Interface mutations in an antibody Fv designed against a MoaD/ThiS family protein

The starting design was an antibody Fv whose heavy chain (HC) lay across the strands of a MoaD/ThiS family protein from Candidatus Verstraetearchaeota, while its light chain (LC) met an adjoining loop and helix. All structures and binding outcomes described here were computed, and none was tested by experiment.

Target: MRVKVSYLSILRDATGVKEEEIQLEEGSTVEDLIGFLIEKYGEKVRRLLTDSEIEQGIMITLDGVLLSKADMKNPISDGSEVLIGLPPFGG

Starting design: VH: DVKLQESGGGLVQPGGSLKLSCAASGFTVSRNIMSWVRQTPEKRLEWVAYIISGVGGTYYPDTVKGRFTISRDNAKNTLYLQMNSLKEDTAMYYCARLEFSIEIKIGLDVWGAGTTVTVSS VL: DIQMTQSPSSLSASLGGKVTITCKASQDVEDMVAWYQHKPGKGPRLLIHYASNLAPGIPSRFSGSGSGRDYSFSISNLEPEDIATYYCLQDFNGSTFGGGTKLEIK

Predicted complex (target, then binder):
Amino acid sequence: MRVKVSYLSILRDATGVKEEEIQLEEGSTVEDLIGFLIEKYGEKVRRLLTDSEIEQGIMITLDGVLLSKADMKNPISDGSEVLIGLPPFGG
Amino acid sequence: DVKLQESGGGLVQPGGSLKLSCAASGFTVSRNIMSWVRQTPEKRLEWVAYIISGVGGTYYPDTVKGRFTISRDNAKNTLYLQMNSLKEDTAMYYCARLEFSIEIKIGLDVWGAGTTVTVSS
Amino acid sequence: DIQMTQSPSSLSASLGGKVTITCKASQDVEDMVAWYQHKPGKGPRLLIHYASNLAPGIPSRFSGSGSGRDYSFSISNLEPEDIATYYCLQDFNGSTFGGGTKLEIK
């Protein structure tokens, strides 16, 4: 299934693109997408998405709906749109 | 259809406390990123708090950290700002929604009309 | 903190004219700049987001442009309802407003 992923903030820098289409296995979840992105982009994306201090600030929407931690196991549909960014936290 | 309405402003002495409220309609505060932004007497705008639904907690600039607390009551669909140890905090206080979507990317798209806080002896 | 230096602090223009306001960021903010209109007695109104995108319901006479550190906002065909103070905001790291621009129409 195809998923369009868009990136904002320092995550756009870490991936090098504003957006991309990703192929996932049928039945994949948001959590699976995050794992895919870490595998694809390596350490710099892994730190941004899994560091405990930054993880608290990750903003993710699935088809326009802002996700909570409880929503990370939600399934993704073919043609879904995902927006990922880090919130603007000024020190 | 989407609306925010602040209340609870007033006159308070230095060192005092005040709790602001923001009632939301047309959307659910628990599913959105919410903020308090203030306008100083010099007409400068500055953020004072964010509360993130989805992934986390609360965030504050150093100027108010430890003194202000943003919170919400999901049953009442209401956002709050508890302000303690008031000092140079005279301003118009706005609540706002930070929209994070494909259409807007990121932006404060819904604002209330504000409530005035005056810190004076 | 990222600073947003907004210019000018005030300006005056004729009905039907065009004005341009600028904000310079202290570092690259990757198009994460928004522009707001603020009128007394009301909350601010989002006009432009992501540097150049019109917010829903905003007339096309409002426009934004720029990249990197340098951003501009323009109003063409000025109308009496455009009398307001205008603010830029960056949301790349922190949330920092420009100092504002008071627009008067003569």

Numbering is sequential along each chain, and residues without an HC or LC label belong to the target. HC F100, in the third heavy-chain loop, rested on a largely hydrophobic patch that included L8, M59, T61 and L83. HC I52, HC Y59, HC I106 and LC D91 lined the P87 to F89 stretch of the target's tail, and LC Y50 hydrogen-bonded to R12. Each mutant was built on and compared with the best design so far, called the reference, and its mutations were retained only if it improved on that design.

In HC N32H/G54E/E99A/I102V, only one of the replaced residues had made a firm contact, HC I102 with L83. This mutant was a better predicted binder and became the reference. HC V102 now lay against E81, HC L98 reached P88, and HC F100 gained a backbone hydrogen bond to T61. The loop may have settled more favorably, though no single mutation could be credited.

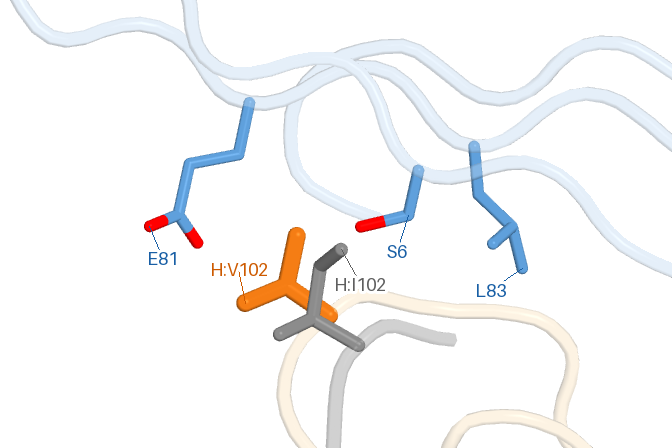
HC I102V near S6, E81 and L83, with the old side chain in gray, the new one in orange and target residues in blue. These views use one predicted model apiece and draw its polar contacts as dashes; the discussion ignores those that don't recur across predictions.

HC R31K/G57S/F100R with LC D91A replaced the ring on the hydrophobic patch and the aspartate against P88. The result was a far poorer predicted binder that could not be placed reliably on the target. Burying a charge among nonpolar side chains is costly, which made HC F100R a likely contributor.

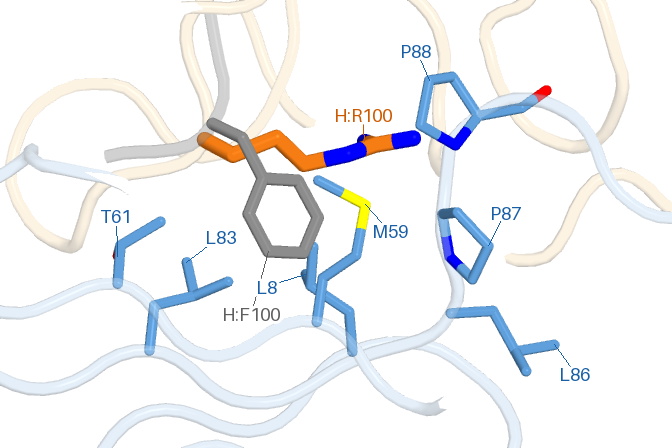
HC F100R among L8, M59, T61 and L83.

HC I52M/V102A altered an isoleucine touching M59 and F89 and the valine beside E81. The pair gave a poorer predicted binder. HC M52 kept F89 but exchanged M59 for P87, and HC A102 still met E81. Methionine's flexibility or alanine's smaller surface may have loosened the fit.

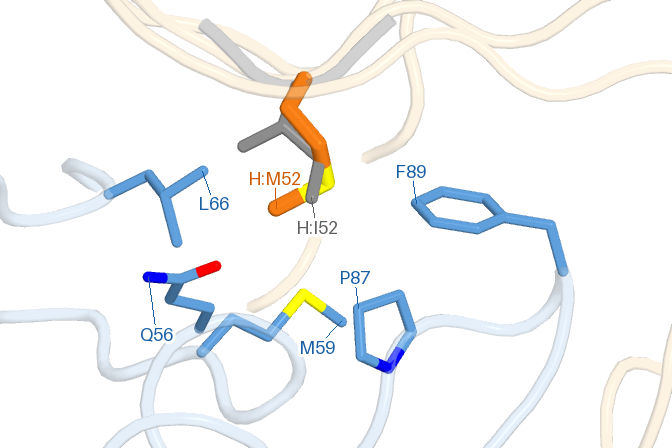
HC I52M beside M59, P87 and F89.

HC Y50E/F100T/S101T changed a tyrosine on F89, the central phenylalanine and a serine that grazed T61, G64 and L83. It was a much poorer predicted binder, with no dependable pose. Trading two aromatic rings for smaller polar groups probably removed too much nonpolar surface.

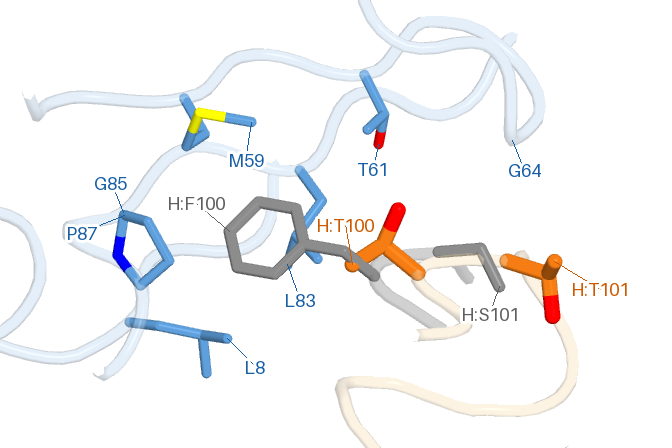
HC F100T/S101T, superimposed on the reference pose, with M59, T61, G64 and L83.

HC V55S was combined with LC E30S/D31E. HC V55 had no stable contact, LC E30 made a backbone hydrogen bond to R12 while lying near the like-charged D13, and LC D31 formed salt bridges with R12 and K18. This mutant proved a poorer predicted binder. LC S30 only brushed R12, and LC E31 kept the bridge to R12 but not to K18. These losses perhaps outweighed any relief of repulsion from D13.

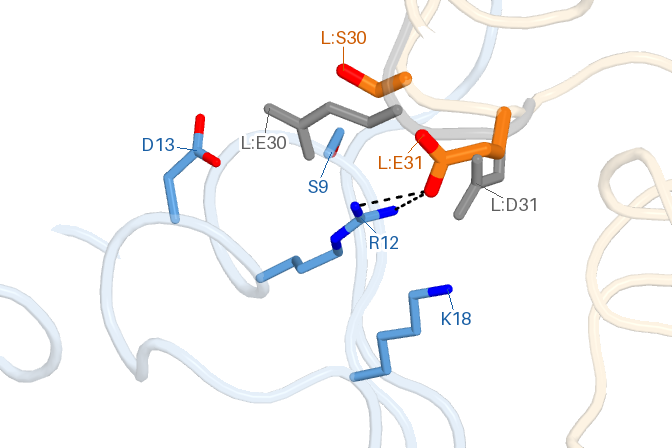
LC E30S/D31E with S9, R12, D13 and K18.

HC I33Y/V55H with LC M32H/Y50I affected HC I33 on M59 and F89, LC M32 on L8 and S9, and LC Y50 on L8 and R12. A poorer predicted binder resulted, in a shifted pose. HC Y33 and LC H32 hydrogen-bonded to the backbones of I58 and S9, respectively, but LC I50 could not bond to R12, and HC F100 lost its bond to T61. The new interactions apparently did not repay those given up.

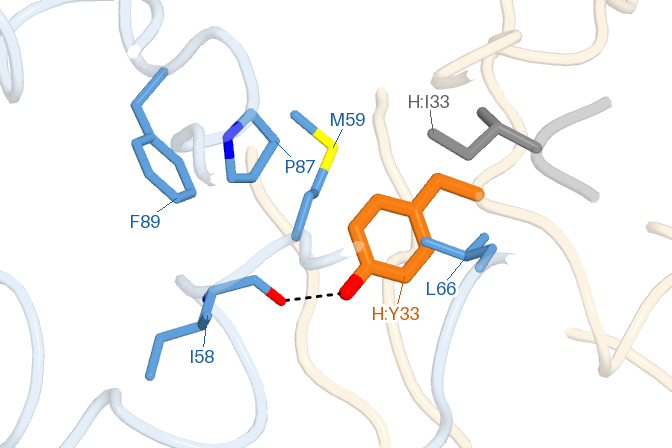
HC I33Y near I58, M59, P87 and F89.

LC D31R/M32F replaced the aspartate paired with R12 and K18 and the methionine on L8 and S9. The mutant was a far poorer predicted binder and had no well-defined placement. An arginine facing two basic residues would be expected to turn attraction into repulsion, although the bulkier phenylalanine may also have mattered.

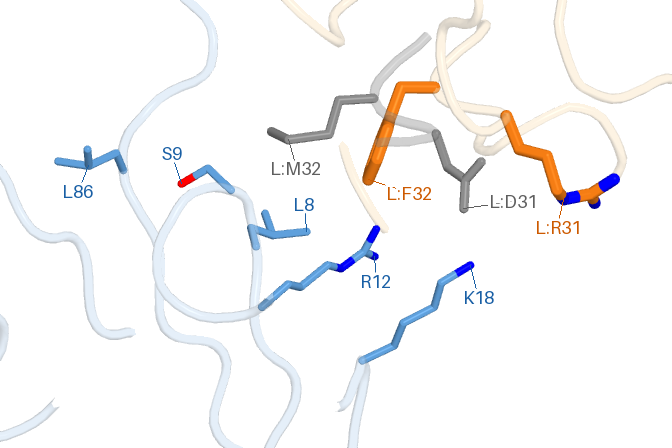
LC D31R/M32F with L8, S9, R12 and K18.

HC S101V with LC D91Y/G94F changed the serine near G64 and two neighbors of P88, with LC G94 bonding to it backbone to backbone. This was a much poorer predicted binder, for which no trustworthy complex emerged. Two added rings may have crowded the space occupied by the target's tail.

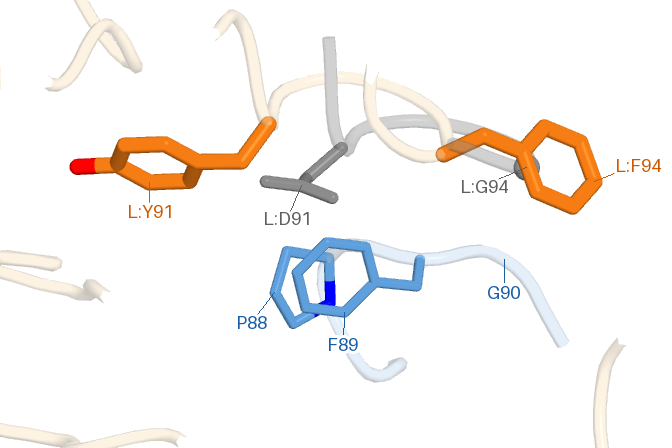
LC D91Y/G94F beside P88, F89 and G90.

HC L98M/F100V with LC M32T exchanged side chains resting on P88, the hydrophobic patch, and L8 and S9, respectively. Together they made a far poorer predicted binder. HC V100 retained the backbone bond but packed against only T61 and L83, while HC M98 merely skimmed F89 and LC T32 had no lasting contact. Lost packing at all three sites was the probable cause.

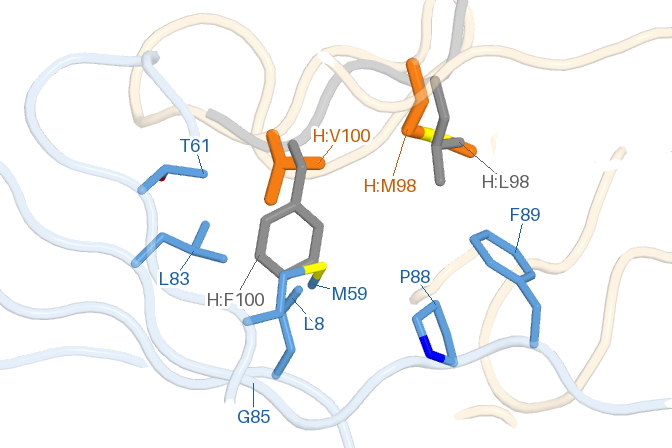
HC L98M/F100V with M59, T61, L83, P88 and F89.

HC Y59R/L98I with LC D91R/G94Y altered the tyrosine on F89 and three residues around P88. It too was a much poorer predicted binder. HC R59 and LC R91 kept their partners, and LC Y94 preserved the backbone bond while reaching F89 and G90. However, HC I98 and HC I106 no longer packed against P88, suggesting that the enclosure of the proline had been disturbed.

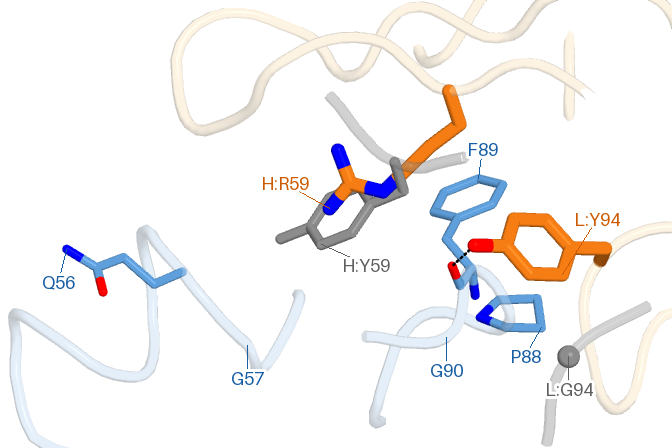
LC G94Y and HC Y59R near P88, F89 and G90.

HC R31M/Y59S/F100L with LC E30Q changed residues that lay, respectively, at the edge of L66, on F89, on the hydrophobic patch and beside R12. The combination was a far poorer predicted binder. HC M31 gained a backbone bond with L66 and LC Q30 a hydrogen bond to D13, but HC L100 packed against only M59 and L83. Like valine, leucine seemed unable to cover the surface spanned by the ring, though neither was tested alone.

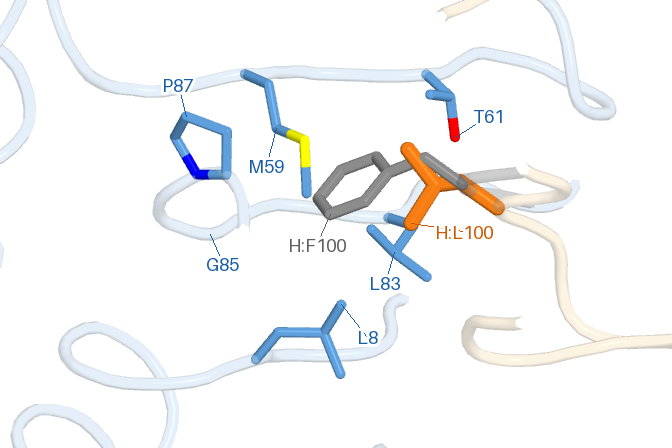
HC F100L among L8, M59, T61, L83, G85 and P87.

HC V55L with LC E30V/F92H/S95V replaced an unengaged valine, the glutamate at R12, a phenylalanine on S9 and a serine just touching P88. This gave a poorer predicted binder. Every new residue met the target, with HC L55 on E55, LC V30 on R12, LC V95 on P88 and LC H92 hydrogen-bonded to S9. Yet HC I52 left M59 and HC F100 lost its bond to T61, so peripheral gains may have come at the center's expense.

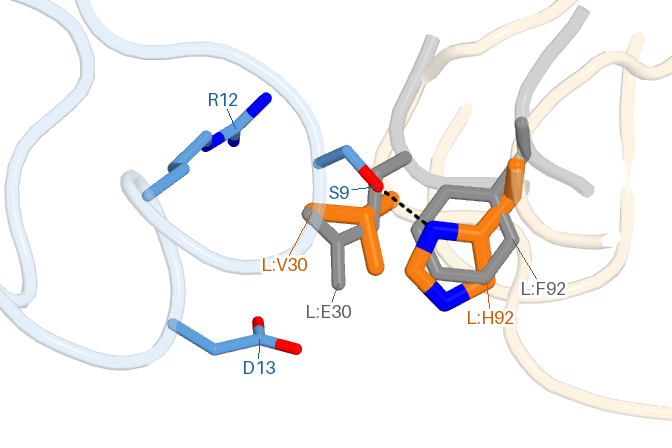
LC E30V/F92H with S9, R12 and D13.

HC I33M with LC D31G/D91Y altered the isoleucine on M59 and F89, the aspartate bridging R12 and K18, and the aspartate on P88. The mutant was a much poorer predicted binder, and its position on the target was uncertain. Glycine cannot form salt bridges and tyrosine may have been too large beside P88, but the effects could not be separated.

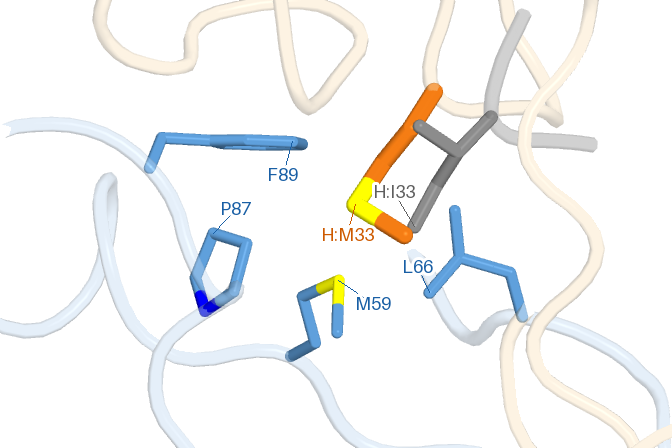
HC I33M near M59, L66, P87 and F89.

HC S101V with LC F92T changed the serine lightly touching T61, G64 and L83 and the ring on S9. These two mutations produced a far poorer predicted binder. HC V101 pressed against G64, while LC T92 left S9 and scarcely reached P87. The modest contact changes did not explain so large an effect, although every mutant with a β-branched residue at HC 101 had fared badly, hinting at a constraint on loop shape.

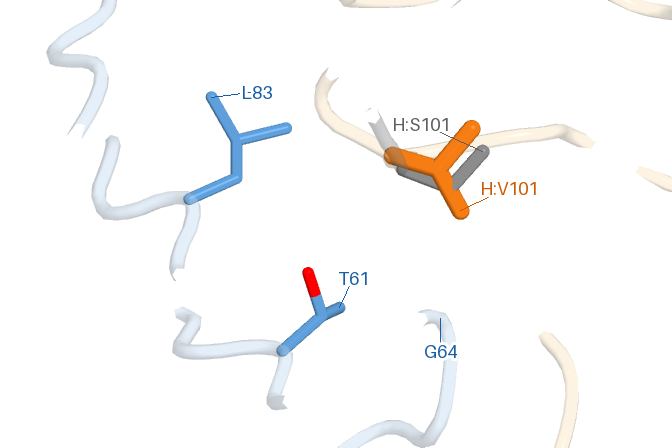
HC S101V beside T61, G64 and L83.

HC I52A/E103R replaced the isoleucine on M59 and F89 and a glutamate with no persistent contact. It was a better predicted binder and took over as the reference. HC R103 formed a salt bridge with E81, HC A52 stayed on F89, and HC S53 now packed against L66. Reversing a charge near E81 was a plausible source of the gain, and the smaller alanine may also have let its loop settle closer.

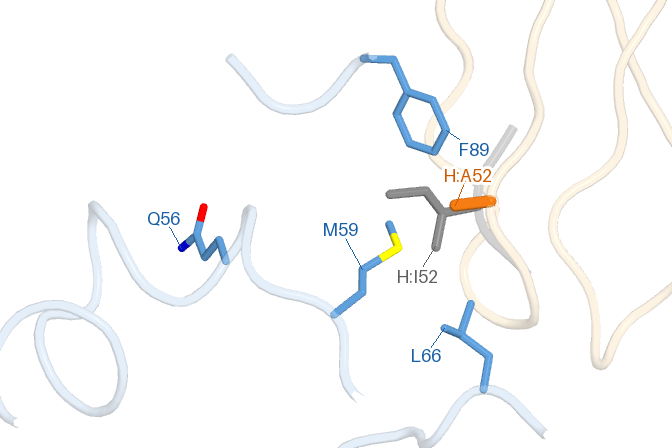
HC I52A with Q56, M59, L66 and F89.

HC R31K/S53G with LC E30D changed an arginine that by now lay on V65 and shared a backbone bond with L66, the serine on L66, and the glutamate near R12 and D13. This mutant was a better predicted binder and became the reference. HC K31 kept the arginine's contacts, HC E54 met S68, and LC D30 formed a salt bridge with R12, although HC G53 only grazed L66 and LC M32 withdrew from L8 and S9. The shorter acid may have favored R12 while avoiding D13, but its share of the gain was not isolated.

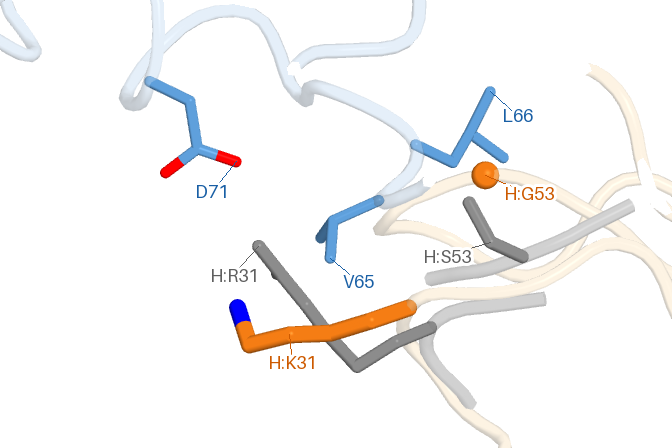
HC R31K/S53G near V65, L66 and D71.

HC V102R/K105S with LC D91M replaced a valine on K4, E81 and V82, a lysine that lay across S6 and L8 and paired with E19, and the aspartate on P88. The outcome was a far poorer predicted binder, and the pose moved. New salt bridges appeared, including one from HC R102 to E81, but HC S105 lost the lysine's interactions and HC K31 left V65 and L66. The added ion pairs seemingly could not compensate for the altered fit.

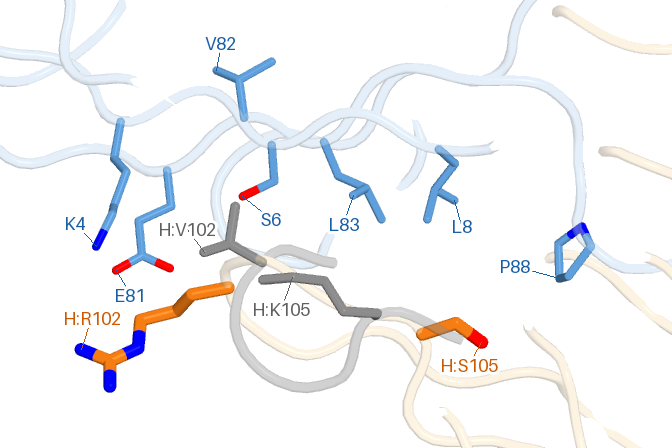
HC V102R/K105S with K4, S6, L8, E81 and V82.

The best design overall therefore carried HC R31K/N32H/I52A/S53G/G54E/E99A/I102V/E103R and LC E30D. It was a far better predicted binder than the starting design, with a confidently modelled interface.

Final design: VH: DVKLQESGGGLVQPGGSLKLSCAASGFTVSKHIMSWVRQTPEKRLEWVAYIAGEVGGTYYPDTVKGRFTISRDNAKNTLYLQMNSLKEDTAMYYCARLAFSVRIKIGLDVWGAGTTVTVSS VL: DIQMTQSPSSLSASLGGKVTITCKASQDVDDMVAWYQHKPGKGPRLLIHYASNLAPGIPSRFSGSGSGRDYSFSISNLEPEDIATYYCLQDFNGSTFGGGTKLEIK

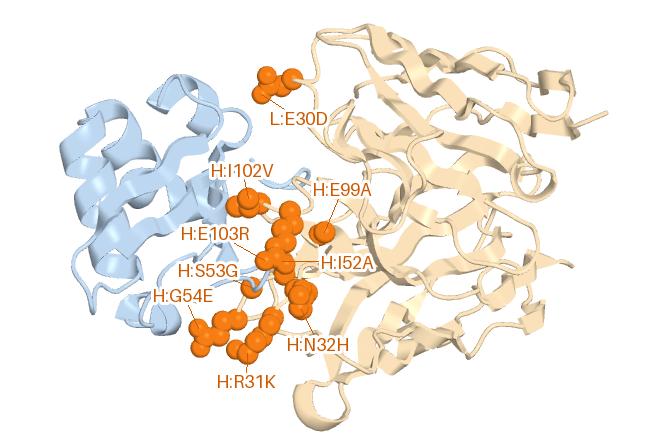
The final complex, with the target in pale blue, the binder in pale orange and side chains differing from the start as orange spheres.

The predictions favored a binder with an aromatic center and complementary charges around it, although every mutation was tested in combination. Phenylalanine at HC 100 covered the patch around L8, M59, T61 and L83, with a small serine next to it. The tail at P88 and F89 was held by nonpolar and aromatic side chains (HC I33, HC Y50, HC Y59, HC L98 and HC I106) together with the compact HC A52, LC D91 and LC G94. At the rim, the preferred arrangement placed aspartates at LC 30 and LC 31 and tyrosine at LC 50 near R12, basic residues at HC 103 and HC 105 opposite E81 and E19, valine at HC 102, and the HC 31 backbone against L66. The predictions disfavored mutants that removed the HC 100 ring, put a β-branched residue at HC 101, removed or reversed the LC 31 charge, replaced LC D91 or enlarged LC G94. Extra peripheral contacts brought no predicted benefit when the established ones were disturbed.